The patch of the target that this binder covered was built from three pieces. One was a helix carrying Val96, Tyr99, Val100, Trp102, Leu103 and Arg104, a mostly greasy ridge with a positive charge at its end. Beside it ran a loop from Leu85 to Tyr91, with Met88 and Pro89 exposed and Ser90 offering polar groups. At the far edge sat Asp49, Ser51, Arg71 and Arg75, a charged and polar rim. The target was the ATPase subunit of an ABC-type multidrug transport system from Microcella, the kind of protein that uses ATP to power transport across a membrane.

Everything that follows, structures and rankings alike, was calculated by computer; no binding was measured.

Target sequence: MARMRFDELTFHYGESLALDRLSASFSSDRIAVLGPNGAGKSTLLSILDTSAVASAGSFDFGGMTITRRTRQVLRETLGVVPQSLAMMPSYTCHEVLAYVCWLRSIPAKWAPRRIAESLAAVGLSDFEWTRVRALSGGMRQRLALAQALVNRPKLLLLDEPTVGLDPFQRAEFRGYLEALPETTVLFATHLVDDVAHIAREVLIIDKGSAVWAGAIGSLVGPGQVSGPAIEQRYIELTTSR

The binder was a 70-residue helical minibinder. Its fourth helix, roughly residues 51 to 67, crossed the middle of the patch, while helices 2 and 3 leaned on Trp102 and Tyr99.

Starting template: MLKVLRRRLEAFGGEDRELVESLIELLKVMKERNPKKYEEIVKDLEKMTDEELKDFMELAYRNARFFFRP

Structure prediction before any mutation:
């Protein structure tokens, strides 16, 4: 049974076709969407986070087709880390996450535990009362992940989550993301190393269409999963068109 | 009355219009359901810089979608 399924997802920005009957199915809890900027990654994420309505087609999560009637159920279990999220710099990590708890309607009596758990999940427990402006870029990105975790999501969507981080910060972030229990993670990226380290399944998208979808070991061969191997396959698949 | 916050929100450009409209809808619902918390939030928002206010609107957009668009 598929964990996530896209069925002919189509999206127009006016006359411009951003997604062209995108179909794919995934059974794992770590899914990468790999492609260049402009390929449709952000459009797809906007449909999955329900901020946009597909022009045609549908998607399922956890066996539930997402429709006007069911999308509220998804929203309650959805976490989103956008590409750029500058959180109020003069506020502490605690204060930022307290606002998120309120926005998510988490009862005030439960908020301290949710905040502590979310900070722990991203390695920021010691920085709870530190102002956001005092965090490194890598720590701010981990706080962005923490904010998406306060409602205990079943589906976590990330848009280019390591862009702008140095290699050490990127590896740290990947470790925290990789270690999340019982959460389906779908992340959009153009960075093959993130795919190699995190993903069990990958969708390669170009010009709004699926070029490849399947297990990472089928893309490059079992035991061959590496950034360079994925890059080579990506180039072969996109330049043969 | 809280005309200062409204004036600041109206000053954001067209590409931020959806964020502004979403925050206004959220505040409207909050005022009806929990006026005391509404007053606390508005007071906090009035103290934020314009940059921080935009950051808050993006958090609200991502986390309080229950009030946006049917």
């Amino acid at each position: 049974m598929a964990r996530m399924r896209f069925d002919e997802l189509t999206f127009h920005y006016g006359e411009s076709l951003a997604l062209d009957r995108l179909s794919a199915s995934f059974s794992s809890d770590r899914i990468a969407v790999l492609g260049p900027n402009g390929a449709g990654k952000s459009t797809l994420l906007s449909i999955l986070d329900t901020s946009a309505v597909a022009s045609a087609g549908s998607f399922d999560f956890g066996g539930m087709t997402i429709t006007r009637r069911t999308r509220q159920v998804l929203r309650e279990t959805l976490g989103v880390v956008p590409q750029s999220l500058a959180m109020m710099p003069s506020y502490t990590c605690h204060e930022v996450l307290a606002y998120v708890c309120w926005l998510r309607s988490i009862p005030a009596k439960w908020a301290p535990r949710r905040i502590a758990e979310s900070l722990a999940a991203v390695g920021l427990s010691d920085f709870e009362w530190t102002r956001v402006r005092a965090l490194s870029g890598g720590m701010r990105q981990r706080l962005a992940l923490a904010q998406a975790l306060v409602n205990r999501p079943k589906l976590l969507l990330l848009d280019e989550p390591t862009v702008g981080l140095d290699p050490f910060q990127r590896a740290e972030f990947r470790g925290y993301l990789e270690a999340l229990p019982e959460t389906t993670v779908l992340f959009a990226t153009h960075l093959v190393d993130d795919v190699a380290h995190i993903a069990r399944e990958v969708l390669i998208i170009d010009k709004g269409s699926a070029v490849w979808a399947g297990a990472i070991g089928s893309l490059v061969g079992p035991g061959q999963v590496s950034g360079p191997a994925i890059e080579q396959r990506y180039i072969e698949l996109t330049t043969s068109r | 009355m809280l005309k200062v916050l409204r004036r600041r929100l109206e000053a954001f450009g067209g590409e931020d219009r959806e964020l502004v409209e979403s925050l206004i809808e959220l505040l409207k619902v909050m005022k009806e359901r929990n006026p005391k918390k509404y007053e606390e939030i508005v007071k906090d928002l009035e103290k934020m810089t314009d940059e921080e206010l935009k950051d808050f609107m993006e958090l609200a957009y991502r986390n309080a979608r229950f009030f946006f668009r049917p």

Each mutant was compared with the template of the moment, which was replaced only when a mutant ranked better.

### I41M + L59F

Ile41, on the binder's helix 3, lay against the target's Tyr99 and Trp102. Leu59, in the middle of helix 4, sat among Met88, Val100 and Gln147. The mutant ranked far worse, so the template stayed. The binder shifted on the surface: Met41 kept only Tyr99, Phe59 met Leu85, Tyr99 and Val100, and Glu52 lost Met88 and Pro89. Phe59's bulk probably fitted poorly where leucine had been, though the paired change shares the blame.

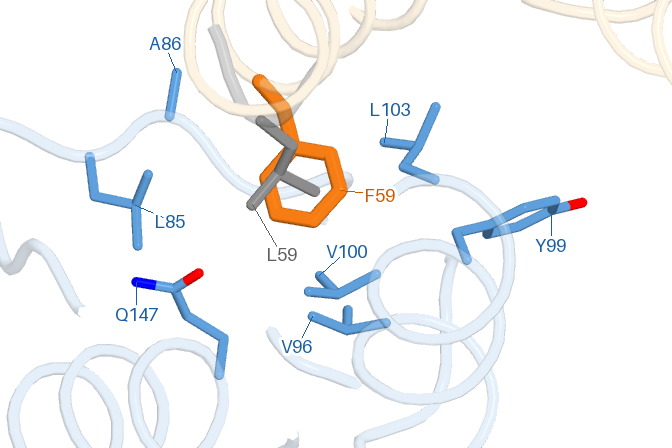
L59F beside the target's Leu85, Tyr99 and Val100, with the old side chain gray, the new one orange and target residues blue. The close-ups each come from a single predicted structure, whose polar contacts are dashed; the text goes by what most predictions agree on, which may be fewer bonds.

### E52M + R65I

Glu52, early in helix 4, hydrogen-bonded to the target's Ser90 and rested on Met88 and Pro89. Arg65, near the helix's end, formed a salt bridge with Asp49 and touched Ser51 and Arg75. By the score this mutant was far inferior, and neither change was kept. Met52 reached only Tyr91, and Ile65 held nothing steadily. An oily side chain probably suited the polar Ser90 badly, but the two changes were not separated.

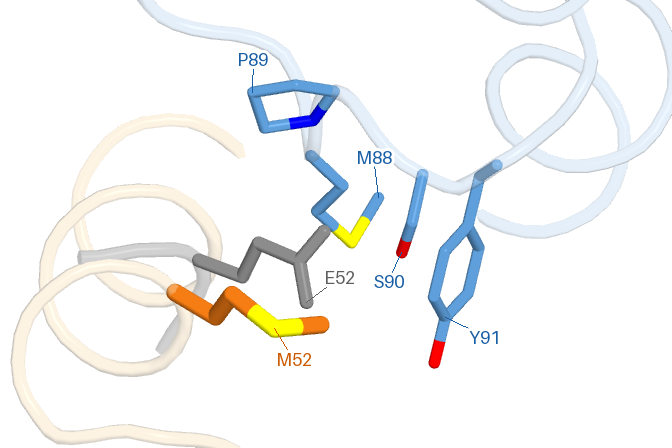
E52M near the target's Met88, Pro89, Ser90 and Tyr91.

### D44Q + E58F

Asp44, on helix 3, hydrogen-bonded to the target's Tyr99. Glu58, on helix 4, only grazed Ser84 and Leu85. The pair was predicted to weaken binding severely, and the template carried on unchanged. The model gave no trustworthy placement for the mutant, so there were no new contacts to interpret. Losing Asp44's charge beside Tyr99 is one plausible cause; Phe58 could be another.

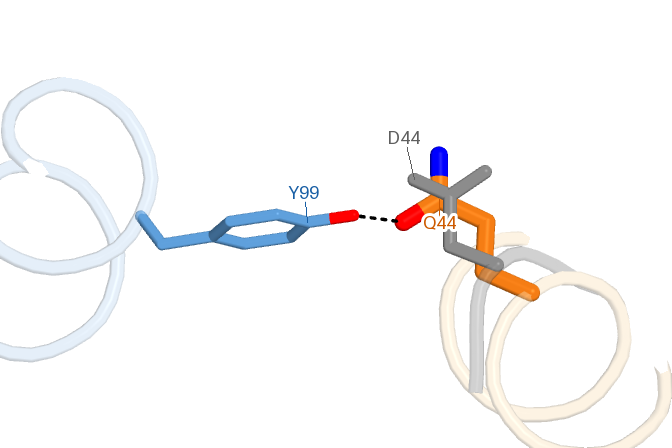
D44Q facing the target's Tyr99.

### F56Y + R65K

Phe56, on helix 4, sat against the target's Met88 and Tyr99. Arg65 still had its salt bridge to Asp49 and its contacts with Ser51 and Arg75. The mutant ranked level with the template, which was retained. Tyr56 kept both neighbors, and its backbone gained a hydrogen bond to Tyr99. Lys65 did little more than brush Ser51. Tyrosine keeps phenylalanine's aromatic ring, which probably explains why position 56 took the change so easily.

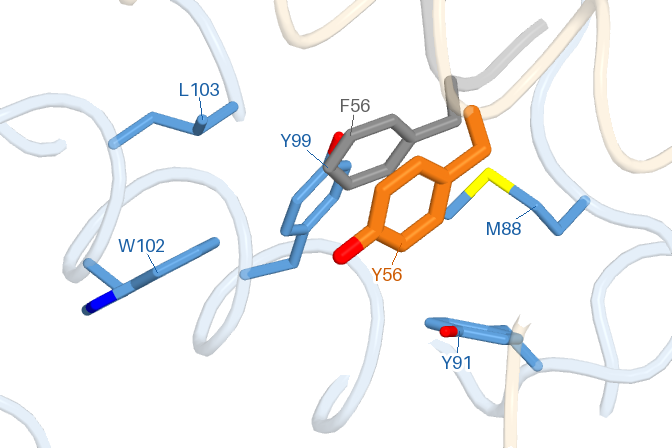
F56Y among the target's Met88, Tyr99 and Leu103.

### R62Y + F66Q

Arg62, on the outer part of helix 4, touched the target's Pro82. Phe66, a turn further on, lay over Arg75 and Glu76. This mutant was superior by the score, and both changes entered the template. Tyr62 covered Val80 as well as Pro82, while Gln66's side chain hydrogen-bonded to the backbone of Leu103 and its own backbone bonded to Gln72. A likely reason is that tyrosine's ring suited the greasy Val80 and Pro82 better than arginine did, but Gln66 may have contributed just as much.

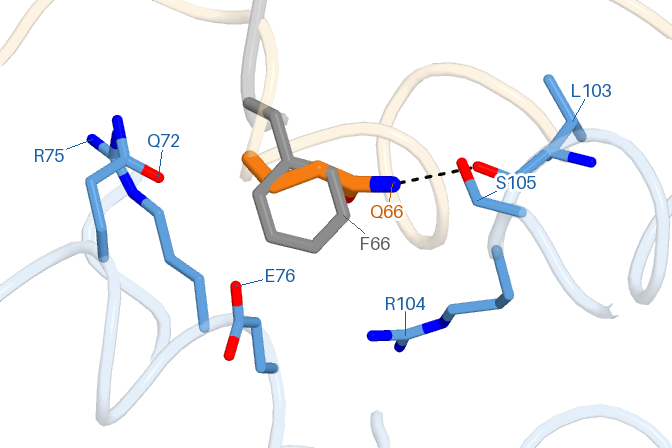
F66Q near the target's Gln72, Arg75, Glu76 and Leu103.

### M30L + N63D

Met30, on helix 2, pressed on the target's Trp102. Asn63, on helix 4, hydrogen-bonded to Arg104 and Gln147 and also touched Val100 and Leu103. The mutant ranked far worse, leaving the template as it was. No reliable pose emerged. Aspartate is close to asparagine in size but swaps its neutral amide for a charge, which may have upset the match with this pair of partners.

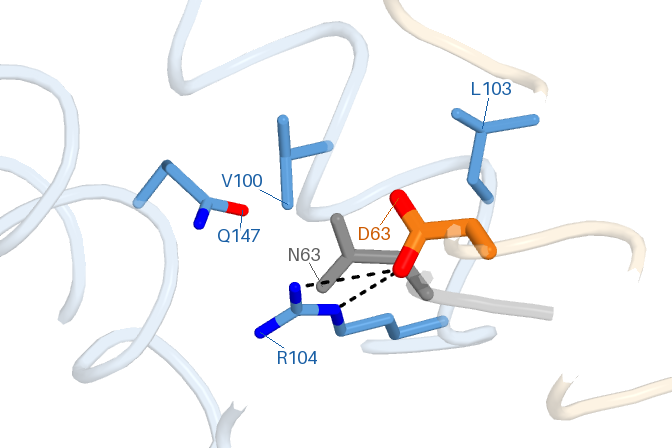
N63D near the target's Val100, Leu103, Arg104 and Gln147.

### F56Y + N63P

Phe56 now touched the target's Leu103 along with Tyr99, and Asn63 still held Arg104 and Gln147. Binding was predicted to weaken severely, and the template did not move. Again the model could not place the mutant with confidence. Proline is a poor fit inside a helix and cannot replace asparagine's polar side chain. F56Y had been harmless in an earlier pairing, so suspicion falls on N63P, without proof.

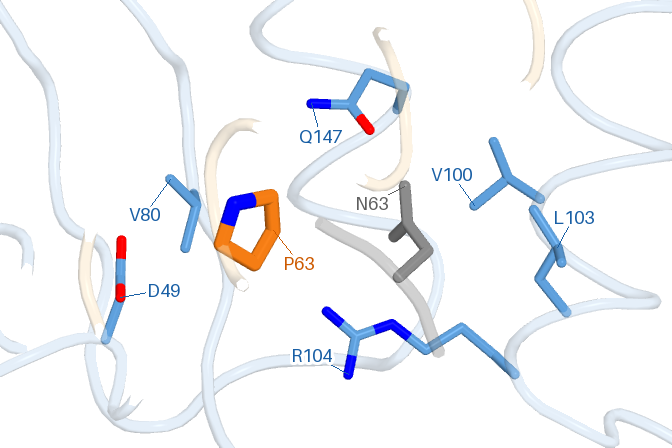
N63P laid onto the earlier template's pose, near the target's Val100, Leu103, Arg104 and Gln147.

### K37Y + E52F

Lys37, on helix 3, lay along the target's Trp102 and hydrogen-bonded to its backbone. Glu52 hydrogen-bonded to Ser90 and touched Tyr91. By the score the mutant was plainly inferior, so neither change went forward. Tyr37 turned up against Ala108 instead, while Phe52 spread over Met88, Pro89, Ser90 and Tyr91. More contact did not mean a better rank here, perhaps because hydrogen bonds from both old side chains were gone.

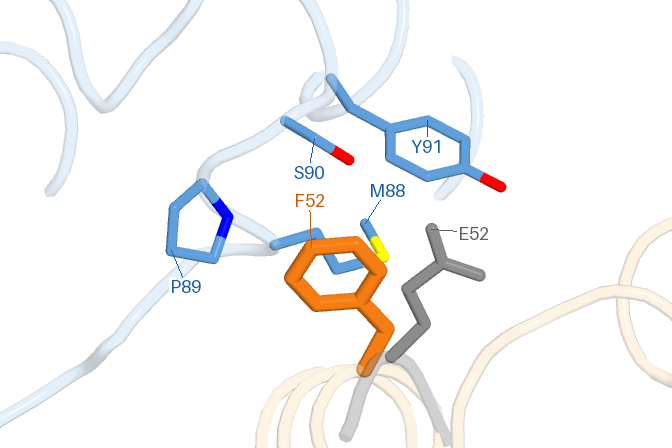
E52F over the target's Met88, Pro89, Ser90 and Tyr91.

### E52I + N63I

The same Glu52, bonded to the target's Ser90, was changed together with Asn63, bonded to Arg104 and Gln147. The result ranked far worse, and the template held. No dependable pose came back. Isoleucine cannot make side-chain hydrogen bonds, so both polar anchors were probably lost at once.

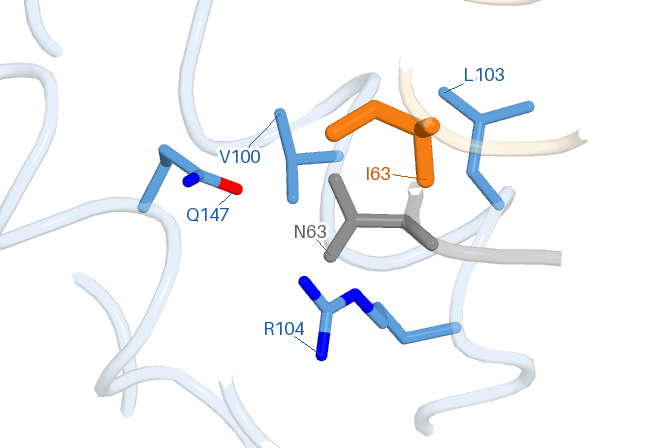
N63I near the target's Val100, Leu103, Arg104 and Gln147.

### R65G + F67Y

Arg65 no longer had its salt bridge in this template; it touched the target's Ser51 and Arg75, with a backbone hydrogen bond to Arg75. Phe67, at the end of helix 4, skimmed Leu103 and Ser105. The change was predicted to strengthen binding, and this mutant became the template. Gly65 made only slight contact with Arg75, while Tyr67 hydrogen-bonded to Ser105. Removing a positive charge beside Arg75 may have helped, as may the new tyrosine hydroxyl; the pair leaves that open.

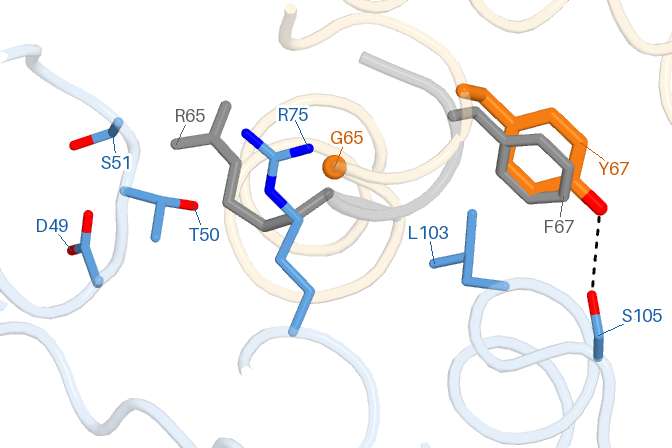
R65G and F67Y near the target's Ser51, Arg75, Leu103 and Ser105.

### D44R + G65W

Asp44 hydrogen-bonded to the target's Tyr99 as before, and Gly65 lay lightly by Arg75. This mutant ranked worse, and the template stayed in place. Arg44 still touched Tyr99 but lost the hydrogen bond. Trp65 covered Ser51 and Arg75, yet elsewhere Asp55 lost its bond to the backbone of Met88 and Asn63 let go of Arg104's surface. Tryptophan's bulk may have disturbed the fit around it, but the reversed charge at 44 is an equal suspect.

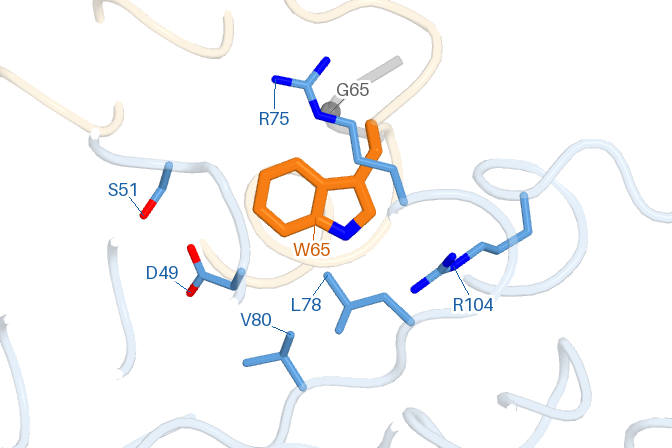
G65W near the target's Ser51 and Arg75.

### K37L + L59Y

Lys37 rested on the target's Trp102, and Leu59 sat against Leu85 and Val100. The score put this mutant far below the template, which therefore remained. The prediction did not settle on a credible pose. Like phenylalanine earlier, tyrosine is larger than leucine and may not have fitted at 59, though the loss of Lys37 cannot be excluded.

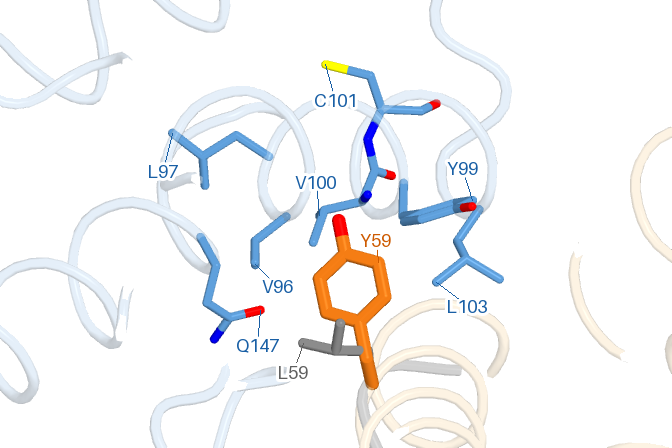
L59Y laid onto the earlier template's pose, near the target's Tyr99, Val100, Leu103 and Gln147.

### L59A + Y61T

Leu59 kept its place by the target's Leu85 and Val100, and Tyr61, on the same helix, lay against Ser51. Binding was predicted to weaken severely, so the template was not replaced. No pose could be relied on. Both new side chains are smaller, and the likeliest loss is greasy contact at 59, with Tyr61's ring a second candidate.

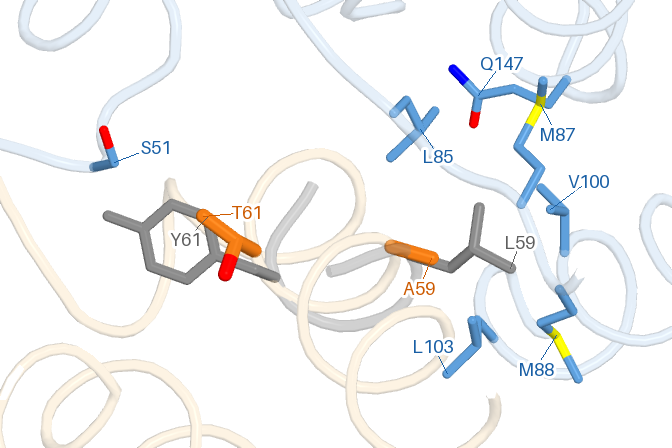
L59A and Y61T laid onto the earlier template's pose, near the target's Ser51, Leu85, Met88 and Val100.

### K37Y + E52H

Lys37 lay on the target's Trp102 once more, and Glu52 hydrogen-bonded to Ser90 while touching Tyr91. The mutant tied with the template, and the template was kept. Tyr37 had only a faint contact with Trp102. His52 gave up the hydrogen bond but touched Met88, Ser90 and Tyr91. Histidine is still polar, which may be why it fared better than the oily residues tried at 52.

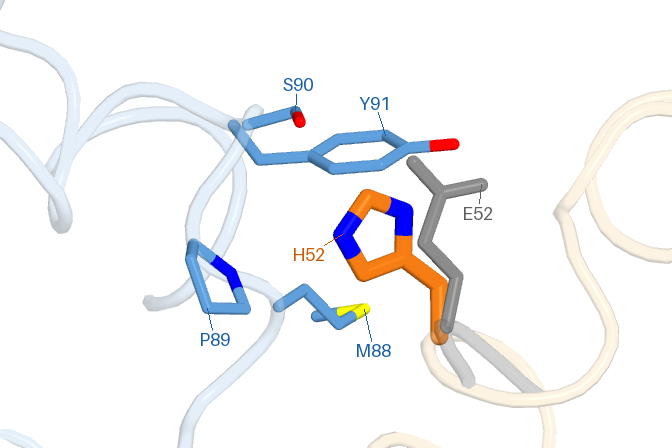
E52H near the target's Met88, Ser90 and Tyr91.

### D55E + G65D

Asp55, on helix 4, touched the target's Ala86 and Met88 and hydrogen-bonded to the backbone of Met88. Gly65 still made only slight contact with Arg75. There was nothing to choose between mutant and template, so the template stood. Glu55 lost the hydrogen bond but reached Pro89, and Asp65 gained one to Ser105. These gains and losses may simply have balanced.

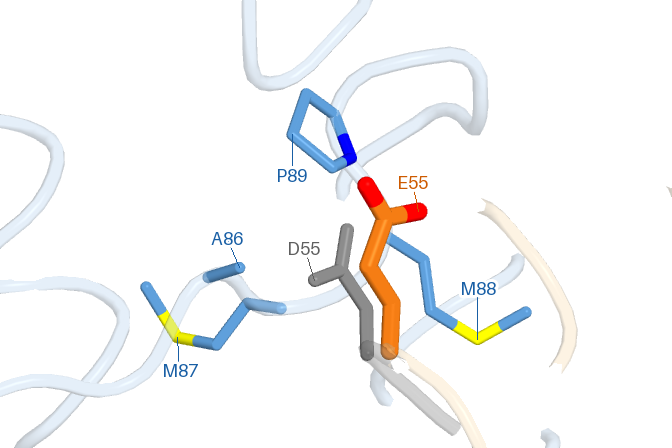
D55E near the target's Ala86, Met87, Met88 and Pro89.

### D55N + A64V

Asp55 again held the backbone of the target's Met88, and Ala64, further along helix 4, touched Leu103. This one ranked worse and was set aside. Asn55 hydrogen-bonded to the backbone of Met87 instead, and Val64 still met Leu103. Local contacts looked sound at both sites, so they do not explain the result.

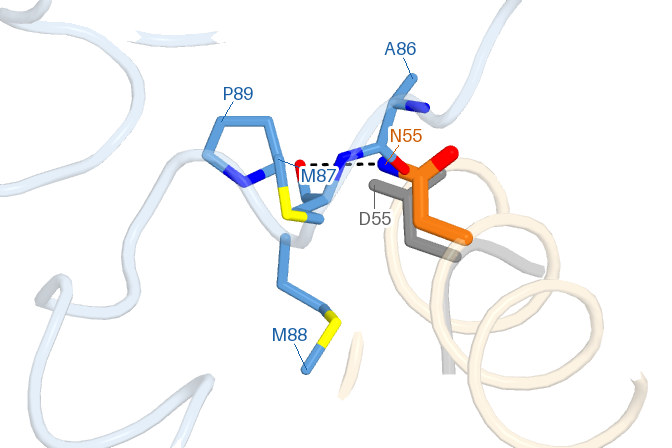
D55N near the target's Ala86, Met87 and Met88.

### E58I + N63Y

Glu58 grazed the target's Leu85 and Ala86, while Asn63 kept its bonds to Arg104 and Gln147. By the score the mutant was far inferior, and the template survived. Ile58 settled on Leu85. Tyr63 kept the bond to Gln147 and found the backbone of Val80, but lost the one to Arg104. Tyrosine's greater size may have strained this spot, since Leu59, Ala64 and Arg69 each lost a contact.

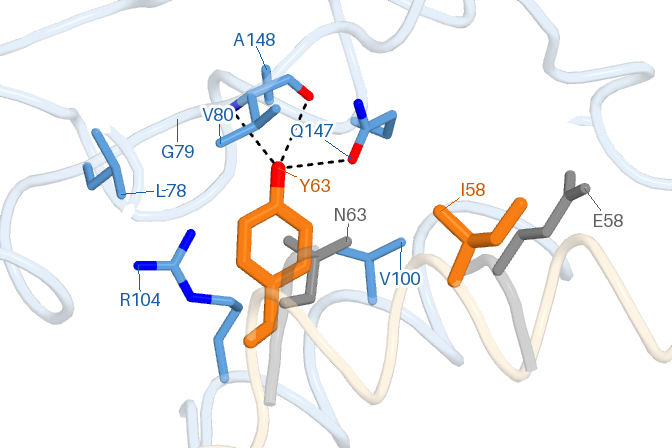
N63Y and E58I near the target's Val80, Val100, Arg104 and Gln147.

### M30L + E52D

Met30 pressed on the target's Trp102, and Glu52 hydrogen-bonded to Ser90 beside Tyr91. The mutant was superior by the score, and both changes joined the template. Leu30 kept Trp102. Asp52 hydrogen-bonded to both the side chain and the backbone of Ser90 and touched Met88 and Tyr91. The shorter acid probably suited Ser90 well, although M30L came with it and its share is unknown.

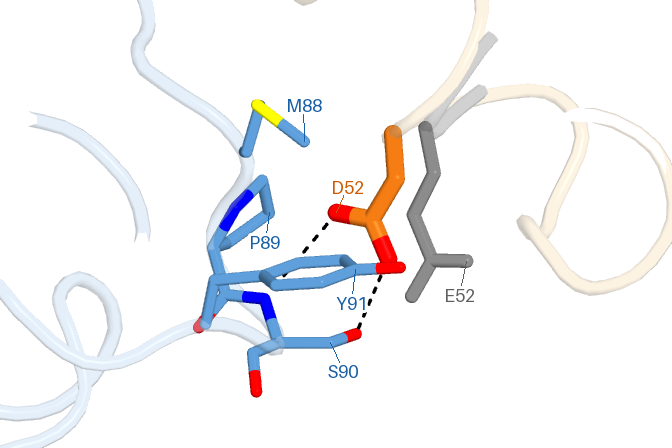
E52D near the target's Met88, Pro89, Ser90 and Tyr91.

### The final template

That last mutant was the best of the series. It carried M30L, E52D, R62Y, R65G, F66Q and F67Y, and it ranked far better than the starting design, with a confidently predicted interface.

Final sequence: MLKVLRRRLEAFGGEDRELVESLIELLKVLKERNPKKYEEIVKDLEKMTDEDLKDFMELAYYNAGQYFRP

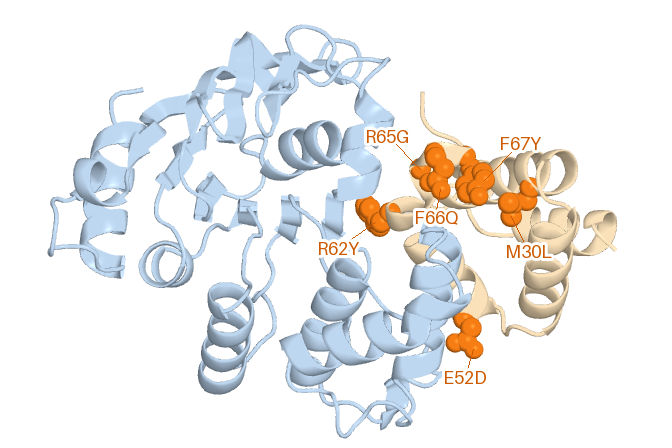
The whole final complex, target pale blue and binder pale orange, with the changed side chains as orange spheres.

### What this target wants from a binder

The predictions favored a helix whose center matched the target closely. At 63, asparagine bridged Arg104 and Gln147; aspartate, proline, isoleucine and tyrosine all came with far worse rankings. At 59, leucine filled the greasy space by Leu85, Met88 and Val100, and larger or smaller replacements fared just as badly. Every one of those mutants carried a second change, so the pattern is strong but not proof.

Opposite Ser90, position 52 called for a polar side chain, with aspartate in the best design and oily residues in inferior ones. An acid also looked the safer choice at 44, beside Tyr99, and at 55, by the Met87 and Met88 backbone. On the Trp102 side, leucine served at 30 and lysine at 37, while 56 wanted an aromatic ring against Met88 and Tyr99. Tyrosine at 62 suited Val80 and Pro82.

Near Arg75, position 65 did not need a large side chain: glycine was in the best design, and tryptophan and isoleucine appeared in inferior ones. The predictions advise against bulk at 59 or 63, against oily residues facing Ser90, and against trusting added contact alone as a sign of better binding.